# Mutating a minibinder against a GNAT family acetyltransferase

The target is a GNAT family acetyltransferase from Lactobacillales.

Target sequence: MEIMNLAVAKKFRGQKLAQKMIAEALNWSKQVGFRRVEIGTGSTGVAQLYLYQKCGFRMTHIEQDFFVRHYEEAIIENGLVLKDMVRLAQDLV

Starting minibinder: RDDYKVDVMWIPADDPRFAGATTPDAVYRRALEVARERFRDAEDVAVQLARRNGRPGYLVFVIR

The predicted pose of the binder on its target:
Amino acid sequence: MEIMNLAVAKKFRGQKLAQKMIAEALNWSKQVGFRRVEIGTGSTGVAQLYLYQKCGFRMTHIEQDFFVRHYEEAIIENGLVLKDMVRLAQDLV
Amino acid sequence: RDDYKVDVMWIPADDPRFAGATTPDAVYRRALEVARERFRDAEDVAVQLARRNGRPGYLVFVIR
């Protein structure tokens, strides 16, 4: 199971809801037979990096310059130019 | 509140209920409609583009 970092929906009501959503996605992935889930997020997304690790993901590798290659305009997040994609994963037992 | 029920639906990218949904807002609105067909008490949705066995689709989080 690969979750692409392209968000379409927009109503988070807090970090408790975000954690429940990730937990339910993991539960669903296990129920349909996946043994591993992968996700990507921007290196300047400190809150997302913390949240995913709190939910049992571990960082696996960096796709350097991912946002530089795929976007014409610079993306500023948390006061920084976003350049790199951080990939995370966890095994579902 | 912190007592939300969250359910997950998978919808392939070629599902006819998403035909013509070319913007994030259009995808959101179609996802909410589909979610409410199955979960009448759905308050909201979140939609994540994902791949299942290499096939693109929508991972719809139903919040209720």
């Amino acid at each position: 199971m690969e979750i692409m970092n392209l968000a379409v929906a927009k109503k988070f009501r807090g970090q408790k809801l975000a954690q429940k959503m990730i937990a339910e996605a993991l539960n669903w992935s296990k129920q349909v037979g996946f043994r591993r889930v992968e996700i990507g997020t921007g290196s300047t997304g400190v809150a997302q990096l913390y949240l995913y690790q709190k939910c049992g993901f571990r960082m696996t590798h960096i796709e350097q310059d991912f946002f530089v290659r795929h976007y014409e305009e610079a993306i500023i997040e948390n006061g920084l130019v976003l350049k790199d994609m951080v990939r995370l994963a966890q095994d579902l037992v | 509140r912190d007592d939300y029920k969250v359910d997950v639906m998978w919808i392939p990218a070629d599902d006819p209920r998403f035909a013509g949904a070319t913007t994030p807002d259009a995808v959101y609105r179609r996802a909410l409609e589909v979610a409410r067909e199955r979960f009448r008490d759905a308050e909201d949705v979140a939609v994540q583009l994902a791949r299942r066995n290499g096939r693109p689709g929508y991972l719809v989080f139903v919040i209720r």

However believable they look, all structures and binding effects here are computed, not measured.

## The binder's strands and N-terminal loop

What does p.Tyr4Phe/p.Asp7Ile/p.Leu49Val, spanning the binder's N-terminal loop and first two strands, do to the starting design?

Computed binding hardly moves, so the start remains the reference, the best design so far on which each mutant is built. Neither version docks convincingly, leaving no contacts to interpret.

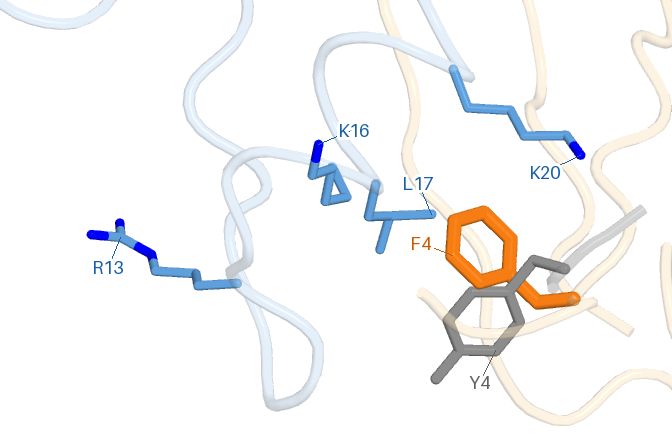
Binder p.Tyr4Phe, old side chain gray and new one orange, with target Arg13, Lys16, Leu17 and Lys20 in blue. Throughout, dashed lines are the polar contacts of just the one model drawn; the text follows the consensus of the predictions, so the two can differ.

How does p.Gln48Ser, in strand 2, fare?

It comes out far ahead in the prediction and becomes the reference. The binder now has a credible placement, though Ser48 only grazes target Ile3, Asn5 and Leu6. Perhaps the longer glutamine keeps the strand from approaching.

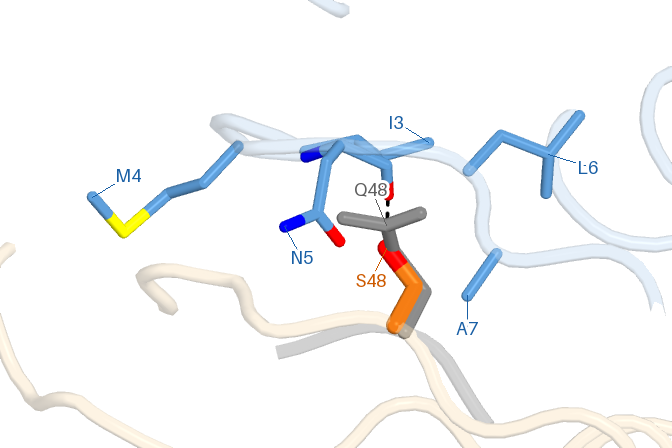
Binder p.Gln48Ser with target Ile3, Asn5 and Leu6.

What follows from p.Phe61Val in strand 3?

Computed binding goes down, and Phe61 stays. Its ring lies against target Met21 and Ala25, whereas valine reaches only Met21. Binder Asp44 also loses its salt bridge to target Lys11, so the cost may extend beyond local packing.

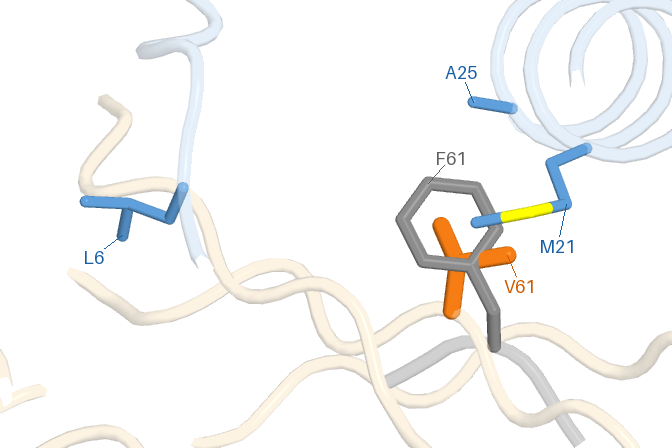
Binder p.Phe61Val with target Leu6, Met21 and Ala25.

How does the N-terminal loop take p.Tyr4Ile?

The mutation is expected to reduce affinity and is dropped. Binder Tyr4 rests on target Leu17 and hydrogen-bonds through its backbone to target Lys20; isoleucine merely brushes both. The binder's salt bridge to target Lys11 also disappears, although one forms to target Lys10.

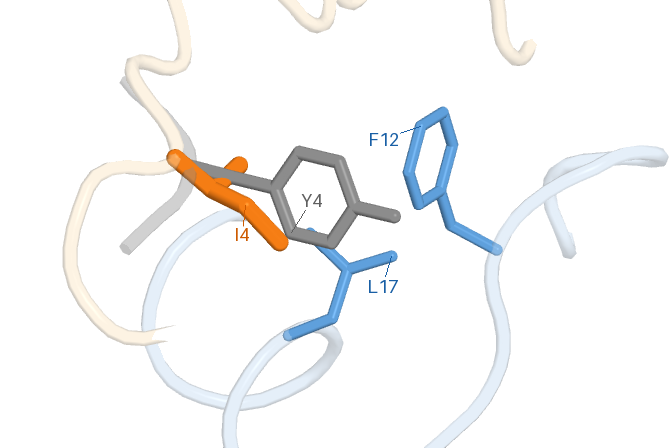
Binder p.Tyr4Ile with target Phe12 and Leu17.

Does p.Arg51Tyr in strand 2 make a difference?

The prediction is about level, and the reference stands. Binder Arg51 pairs backbone to backbone with target Glu2, while tyrosine only skims target Ile3, Met4 and Asn5. The contacts do not explain why losing that bond costs so little.

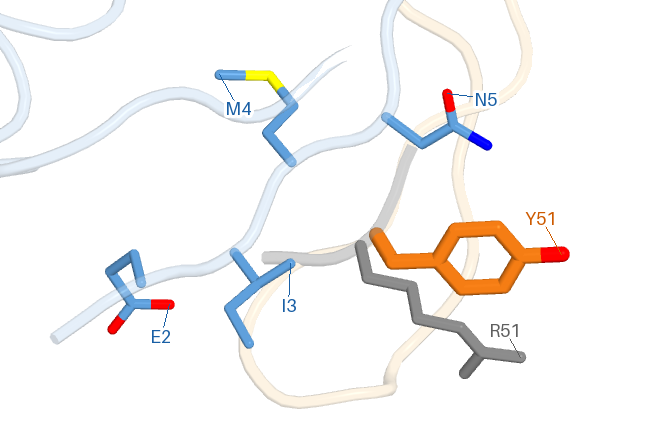
Binder p.Arg51Tyr with target Glu2, Ile3, Met4 and Asn5.

What happens with p.Ala46Glu/p.Ser48Lys/p.Arg52Val, all in strand 2?

This mutant comes out behind in the prediction and is discarded. Binder Glu46 gains a salt bridge to target Arg13, but Lys48 finds no lasting partner, and Val52 keeps target Phe34 while losing target Trp28. Lysine may be too long for position 48, though its effect is not isolated.

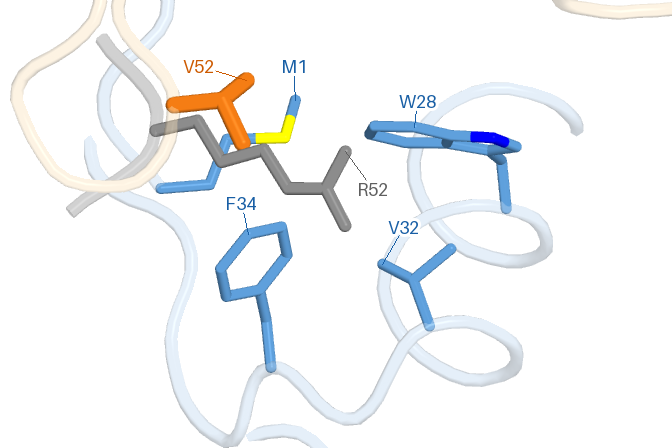
Binder p.Arg52Val with target Trp28, Val32 and Phe34.

What is the effect of removing a strand 2 side chain with p.Asp44Gly?

Computed binding goes down, so Asp44 is retained. Glycine forfeits the salt bridge to target Lys11 and most contact with target Phe12, suggesting that the acidic side chain helps anchor the strand.

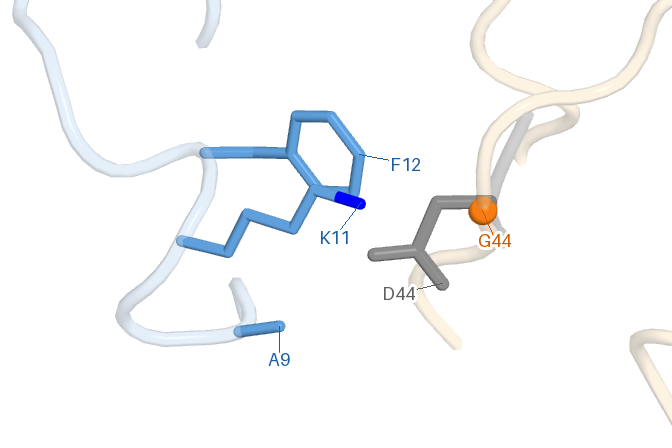
Binder p.Asp44Gly with target Ala9, Lys11 and Phe12.

Where does the loop mutation p.Tyr4Ala land?

Predicted affinity is essentially unchanged, as is the reference. Alanine gives up packing against target Leu17 but, unlike isoleucine, keeps the backbone hydrogen bond to target Lys20. That bond may matter more than the ring.

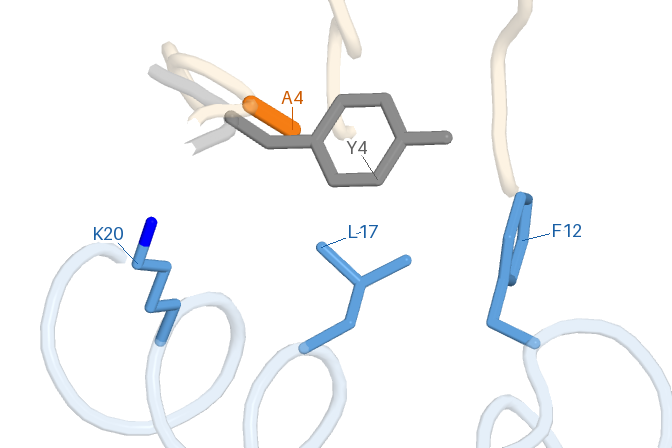
Binder p.Tyr4Ala with target Phe12, Leu17 and Lys20.

What does one extra carbon, p.Val6Leu, do in strand 1?

It is expected to reduce affinity sharply and is rejected. Binder Val6 nestles against Lys20, Met21 and Glu24 on the target helix. Leucine loses the Glu24 contact, and binder Tyr4 loses its backbone hydrogen bond. The longer side chain probably disturbs a close fit.

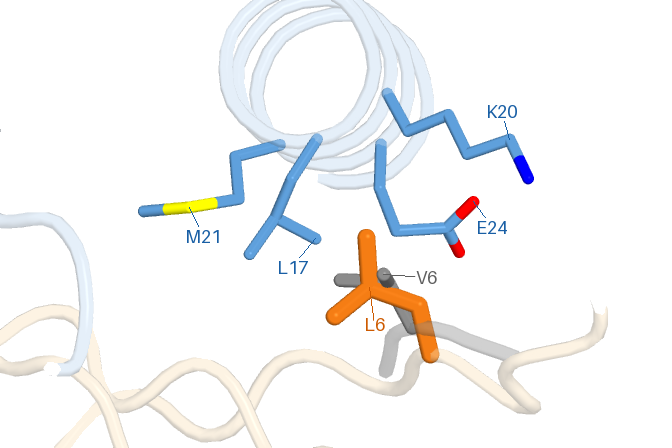
Binder p.Val6Leu with target Lys20, Met21 and Glu24.

## Strands 2 and 3 and their surroundings

How does p.Asp25Glu/p.Leu49Pro/p.Arg52Ala, in the binder's helix and strand 2, compare?

Computed binding goes up, and all three mutations enter the reference. Binder position 25 has no stable target contact either way, Pro49 preserves leucine's packing and backbone bond with target Met4, and Ala52 retains target Phe34 but not Trp28. These contacts leave the gain unexplained. Proline, whose carbonyl can still accept a hydrogen bond, might stiffen the strand.

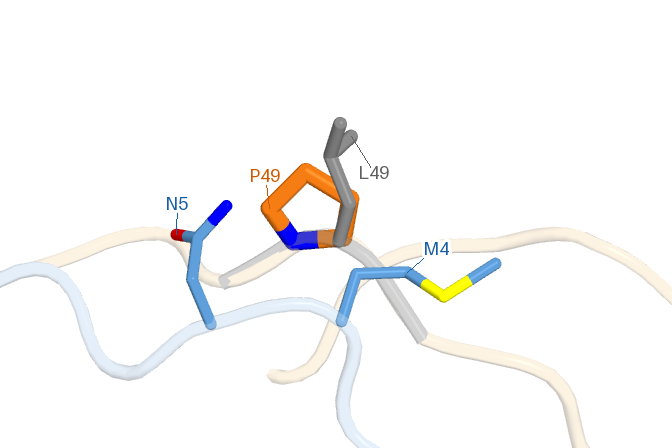
Binder p.Leu49Pro with target Met4 and Asn5.

What comes of p.Tyr4Met/p.Ser48Met/p.Pro49Tyr, in the N-terminal loop and strand 2?

The mutant falls behind in the prediction and is set aside. Binder Met48 reaches a hydrophobic patch including target Ile3, Leu6 and Ile22, and Tyr49 adds a backbone bond to target Asn5. However, the hydrogen bonds that the reference's Ser48 now makes to the backbone of target Asn5 and Ala7 vanish, as does position 4's bond to target Lys20. Extra packing apparently fails to compensate.

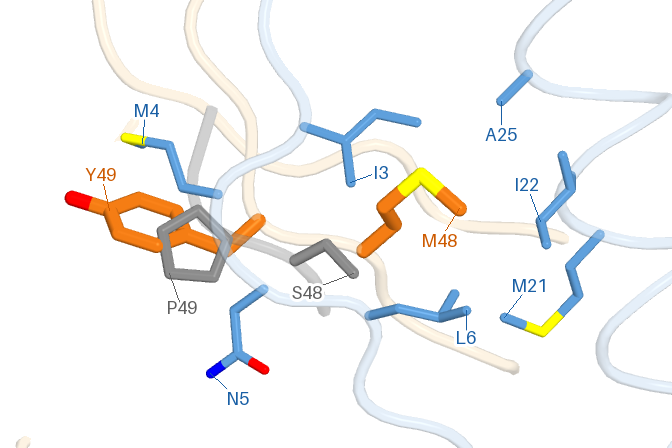
Binder p.Ser48Met/p.Pro49Tyr with target Ile3, Met4, Asn5, Leu6 and Ile22.

Does p.Asp44Asn/p.Leu59Ile/p.Phe61Tyr, across strands 2 and 3, shift the balance?

Computed binding holds roughly steady, and the reference is kept. Binder Asn44 loses the salt bridge to target Lys11, Ile59 loses target Met1 and Ile3, and Tyr61 loses target Leu6. The tie is hard to explain from these losses, but suggests the bridge is dispensable in some settings.

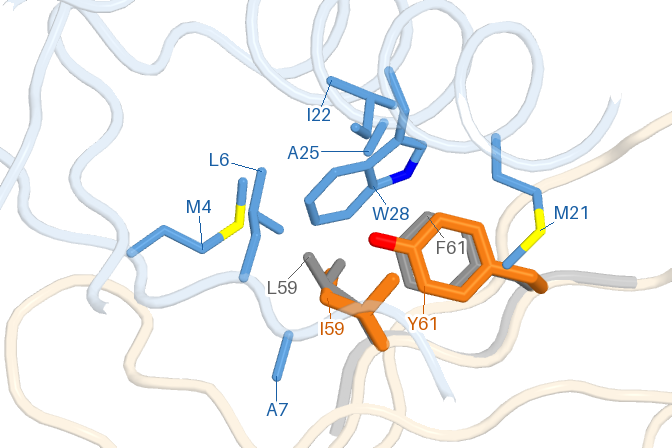
Binder p.Leu59Ile/p.Phe61Tyr with target Leu6, Met21, Ala25 and Trp28.

What about p.Tyr4Phe/p.Ala50Leu/p.Asn53Ser, which alters two loops and strand 2?

Computed binding goes down steeply, and nothing is carried forward. Binder Phe4 lacks the backbone bond to target Lys20, and Ser53 largely lets go of target Phe34. Leu50 presses on target Trp28, whereas alanine sits lightly by the target's first strand. Crowding or lost contacts could be responsible.

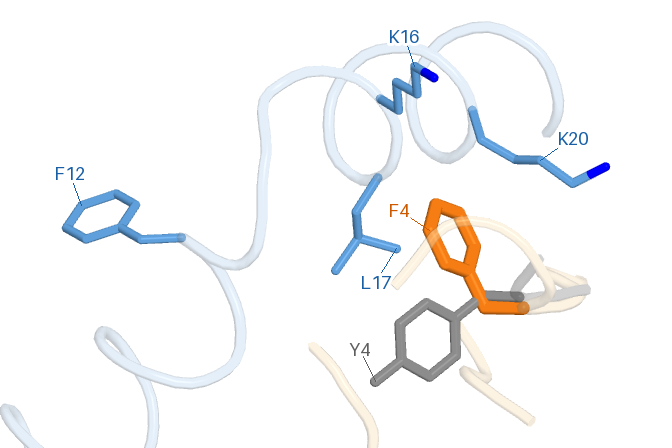
Binder p.Tyr4Phe with target Lys16, Leu17 and Lys20.

How does p.Phe18Met/p.Asn53Gly/p.Phe61Val, in two loops and strand 3, perform?

It is expected to enhance affinity and becomes the reference. Contacts do not show why: binder position 18 has no persistent partner, Gly53 loosens contact with target Phe34, and Val61 keeps target Met21 while losing Leu6 and Ala25. Since p.Phe61Val alone is unfavorable in an earlier reference, context seems to matter, perhaps including glycine's freedom to turn.

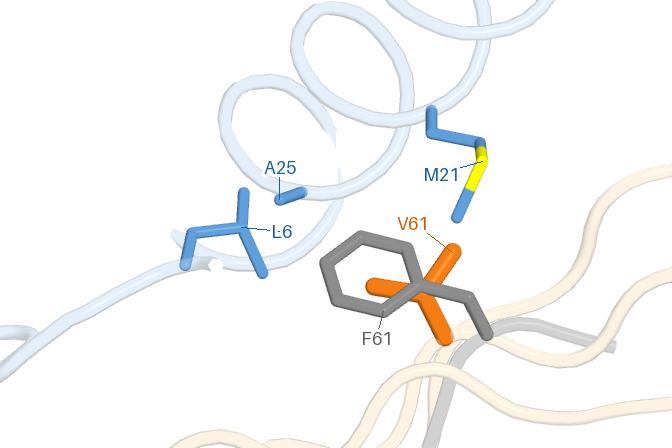
Binder p.Phe61Val with target Leu6, Met21 and Ala25.

What results from p.Ser48Thr/p.Gly53Asn/p.Val61Phe, a strand 2 mutation with two reversions?

It comes out behind in the prediction and is not adopted. Binder Asn53 and Phe61 recover their earlier packing, and Thr48 still bonds to the backbone of target Asn5. Yet position 48 loses target Leu6, and binder Ile63 loses target Met21. Threonine's extra methyl may fit poorly, but the reversions could also contribute.

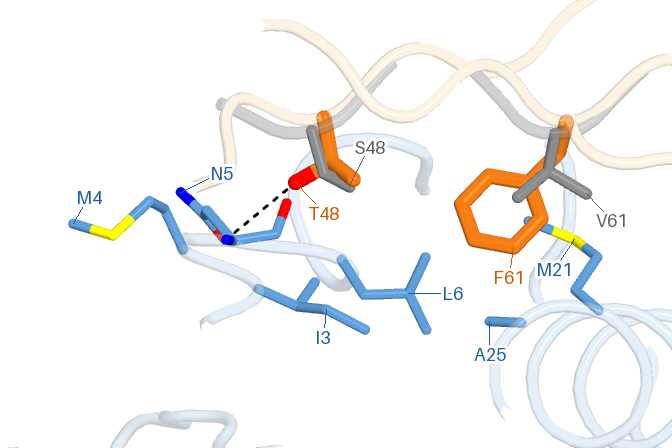
Binder p.Ser48Thr/p.Val61Phe with target Asn5, Leu6, Met21 and Ala25.

## The ends of strand 2 and the loops

Which way does p.Tyr4Phe/p.Asp44Lys/p.Arg51Met move the design?

The mutant comes out far behind in the prediction, leaving the reference in place. Binder Phe4 and Met51 preserve the old contacts, while Lys44 replaces a salt bridge partner for target Lys11 with a like charge. That reversal is the likeliest cause, though it is not tested alone.

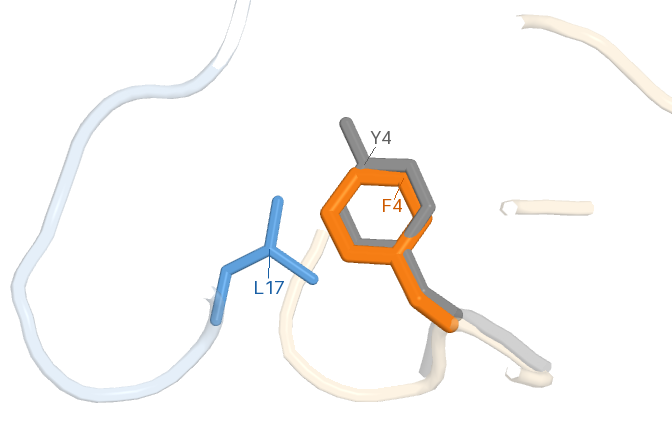
Binder p.Tyr4Phe with target Leu17.

How does strand 2 respond to p.Arg51Phe?

Expected affinity is much the same, and Arg51 remains. Phenylalanine maintains the backbone bond to target Glu2 and adds packing against target Glu2 and Met4. As with tyrosine, side-chain identity seems to count for little here.

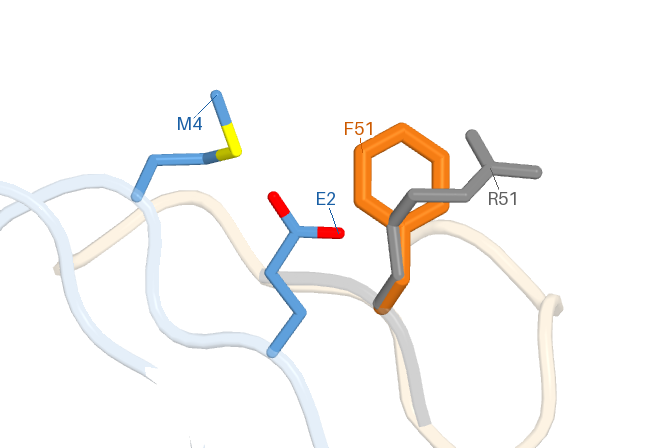
Binder p.Arg51Phe with target Glu2 and Met4.

What does p.Asp44Glu/p.Val45Ile/p.Ile63Glu do in strands 2 and 3?

It is expected to reduce affinity greatly and is dropped. Binder Glu44, despite keeping the charge, loses target Lys11 and Phe12, while position 45 stays peripheral. Glu63 lies against target Leu17 instead of isoleucine's partners, target Phe12 and Met21. Both an overlong acid at 44 and a charge on hydrophobic surface are plausible costs.

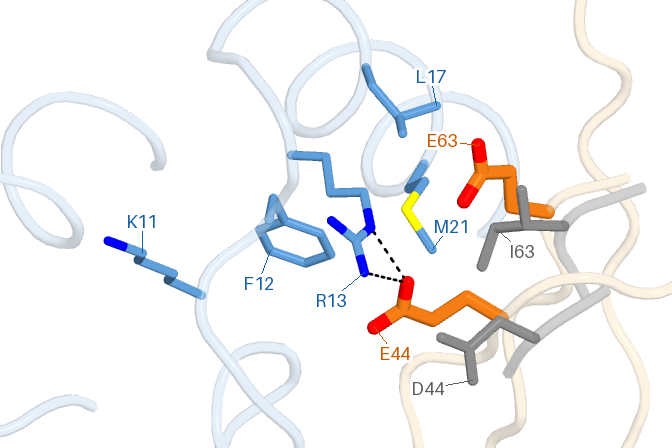
Binder p.Asp44Glu/p.Ile63Glu with target Lys11, Phe12, Leu17 and Met21.

How does p.Gly53Phe fare in the loop after strand 2?

Computed binding goes down substantially, so Gly53 stays. Glycine only grazes target Phe34, whereas the new ring leans on target Val32. The loop may not accommodate such bulk, although the contacts alone do not account for so large a drop.

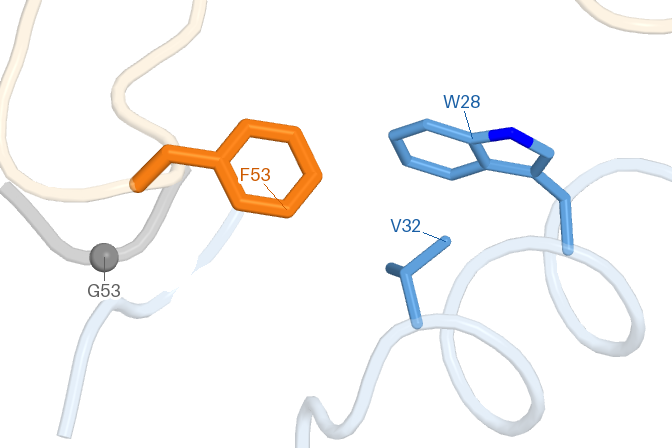
Binder p.Gly53Phe with target Trp28 and Val32, the old binder superimposed on the new pose.

## The whole interface

The best design, p.Phe18Met/p.Asp25Glu/p.Gln48Ser/p.Leu49Pro/p.Arg52Ala/p.Asn53Gly/p.Phe61Val, comes out far ahead of the start in the prediction and has a confidently modelled interface.

Final sequence: RDDYKVDVMWIPADDPRMAGATTPEAVYRRALEVARERFRDAEDVAVSPARAGGRPGYLVVVIR

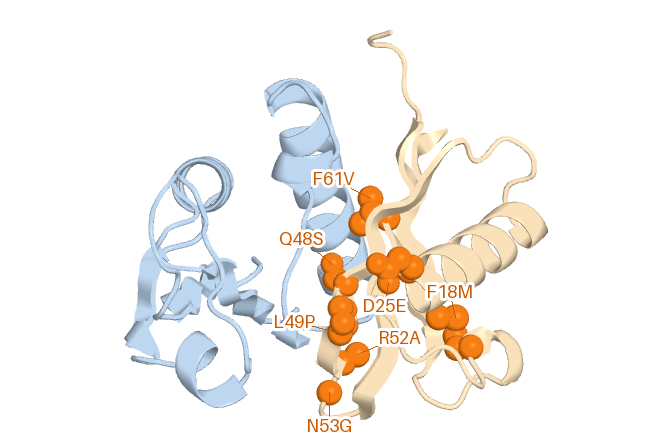
The final complex, with the target pale blue, the binder pale orange and side chains that differ from the start as orange spheres.

The predictions favor a binder whose strand 2 lies along the target's N-terminal segment, with backbone bonds from binder positions 49 and 51 to target Met4 and Glu2. Small, polar serine at 48, bonding to the backbone of target Asn5, has the clearest support. Proline is accepted at 49, and 51 tolerates aromatic rings.

They also favor closely fitted hydrophobic side chains: binder Val6 against the target helix, and Ile63 against target Phe12 and Met21. Binder Val8, Trp10 and Leu59 cover target Trp28, though none is tested alone, and the preferred size at 61 depends on context. At the edges, the favored features are a short acid at 44 facing target Lys11, a position 4 that keeps its backbone bond to target Lys20, and a small residue at 53.

By these predictions, the things to avoid are extra bulk at binder positions 6, 48 and 53, isoleucine at 4 and glycine at 44. Combined mutants also argue against lysine or glutamate at 44 and an acid at 63. More contact does not by itself raise computed binding.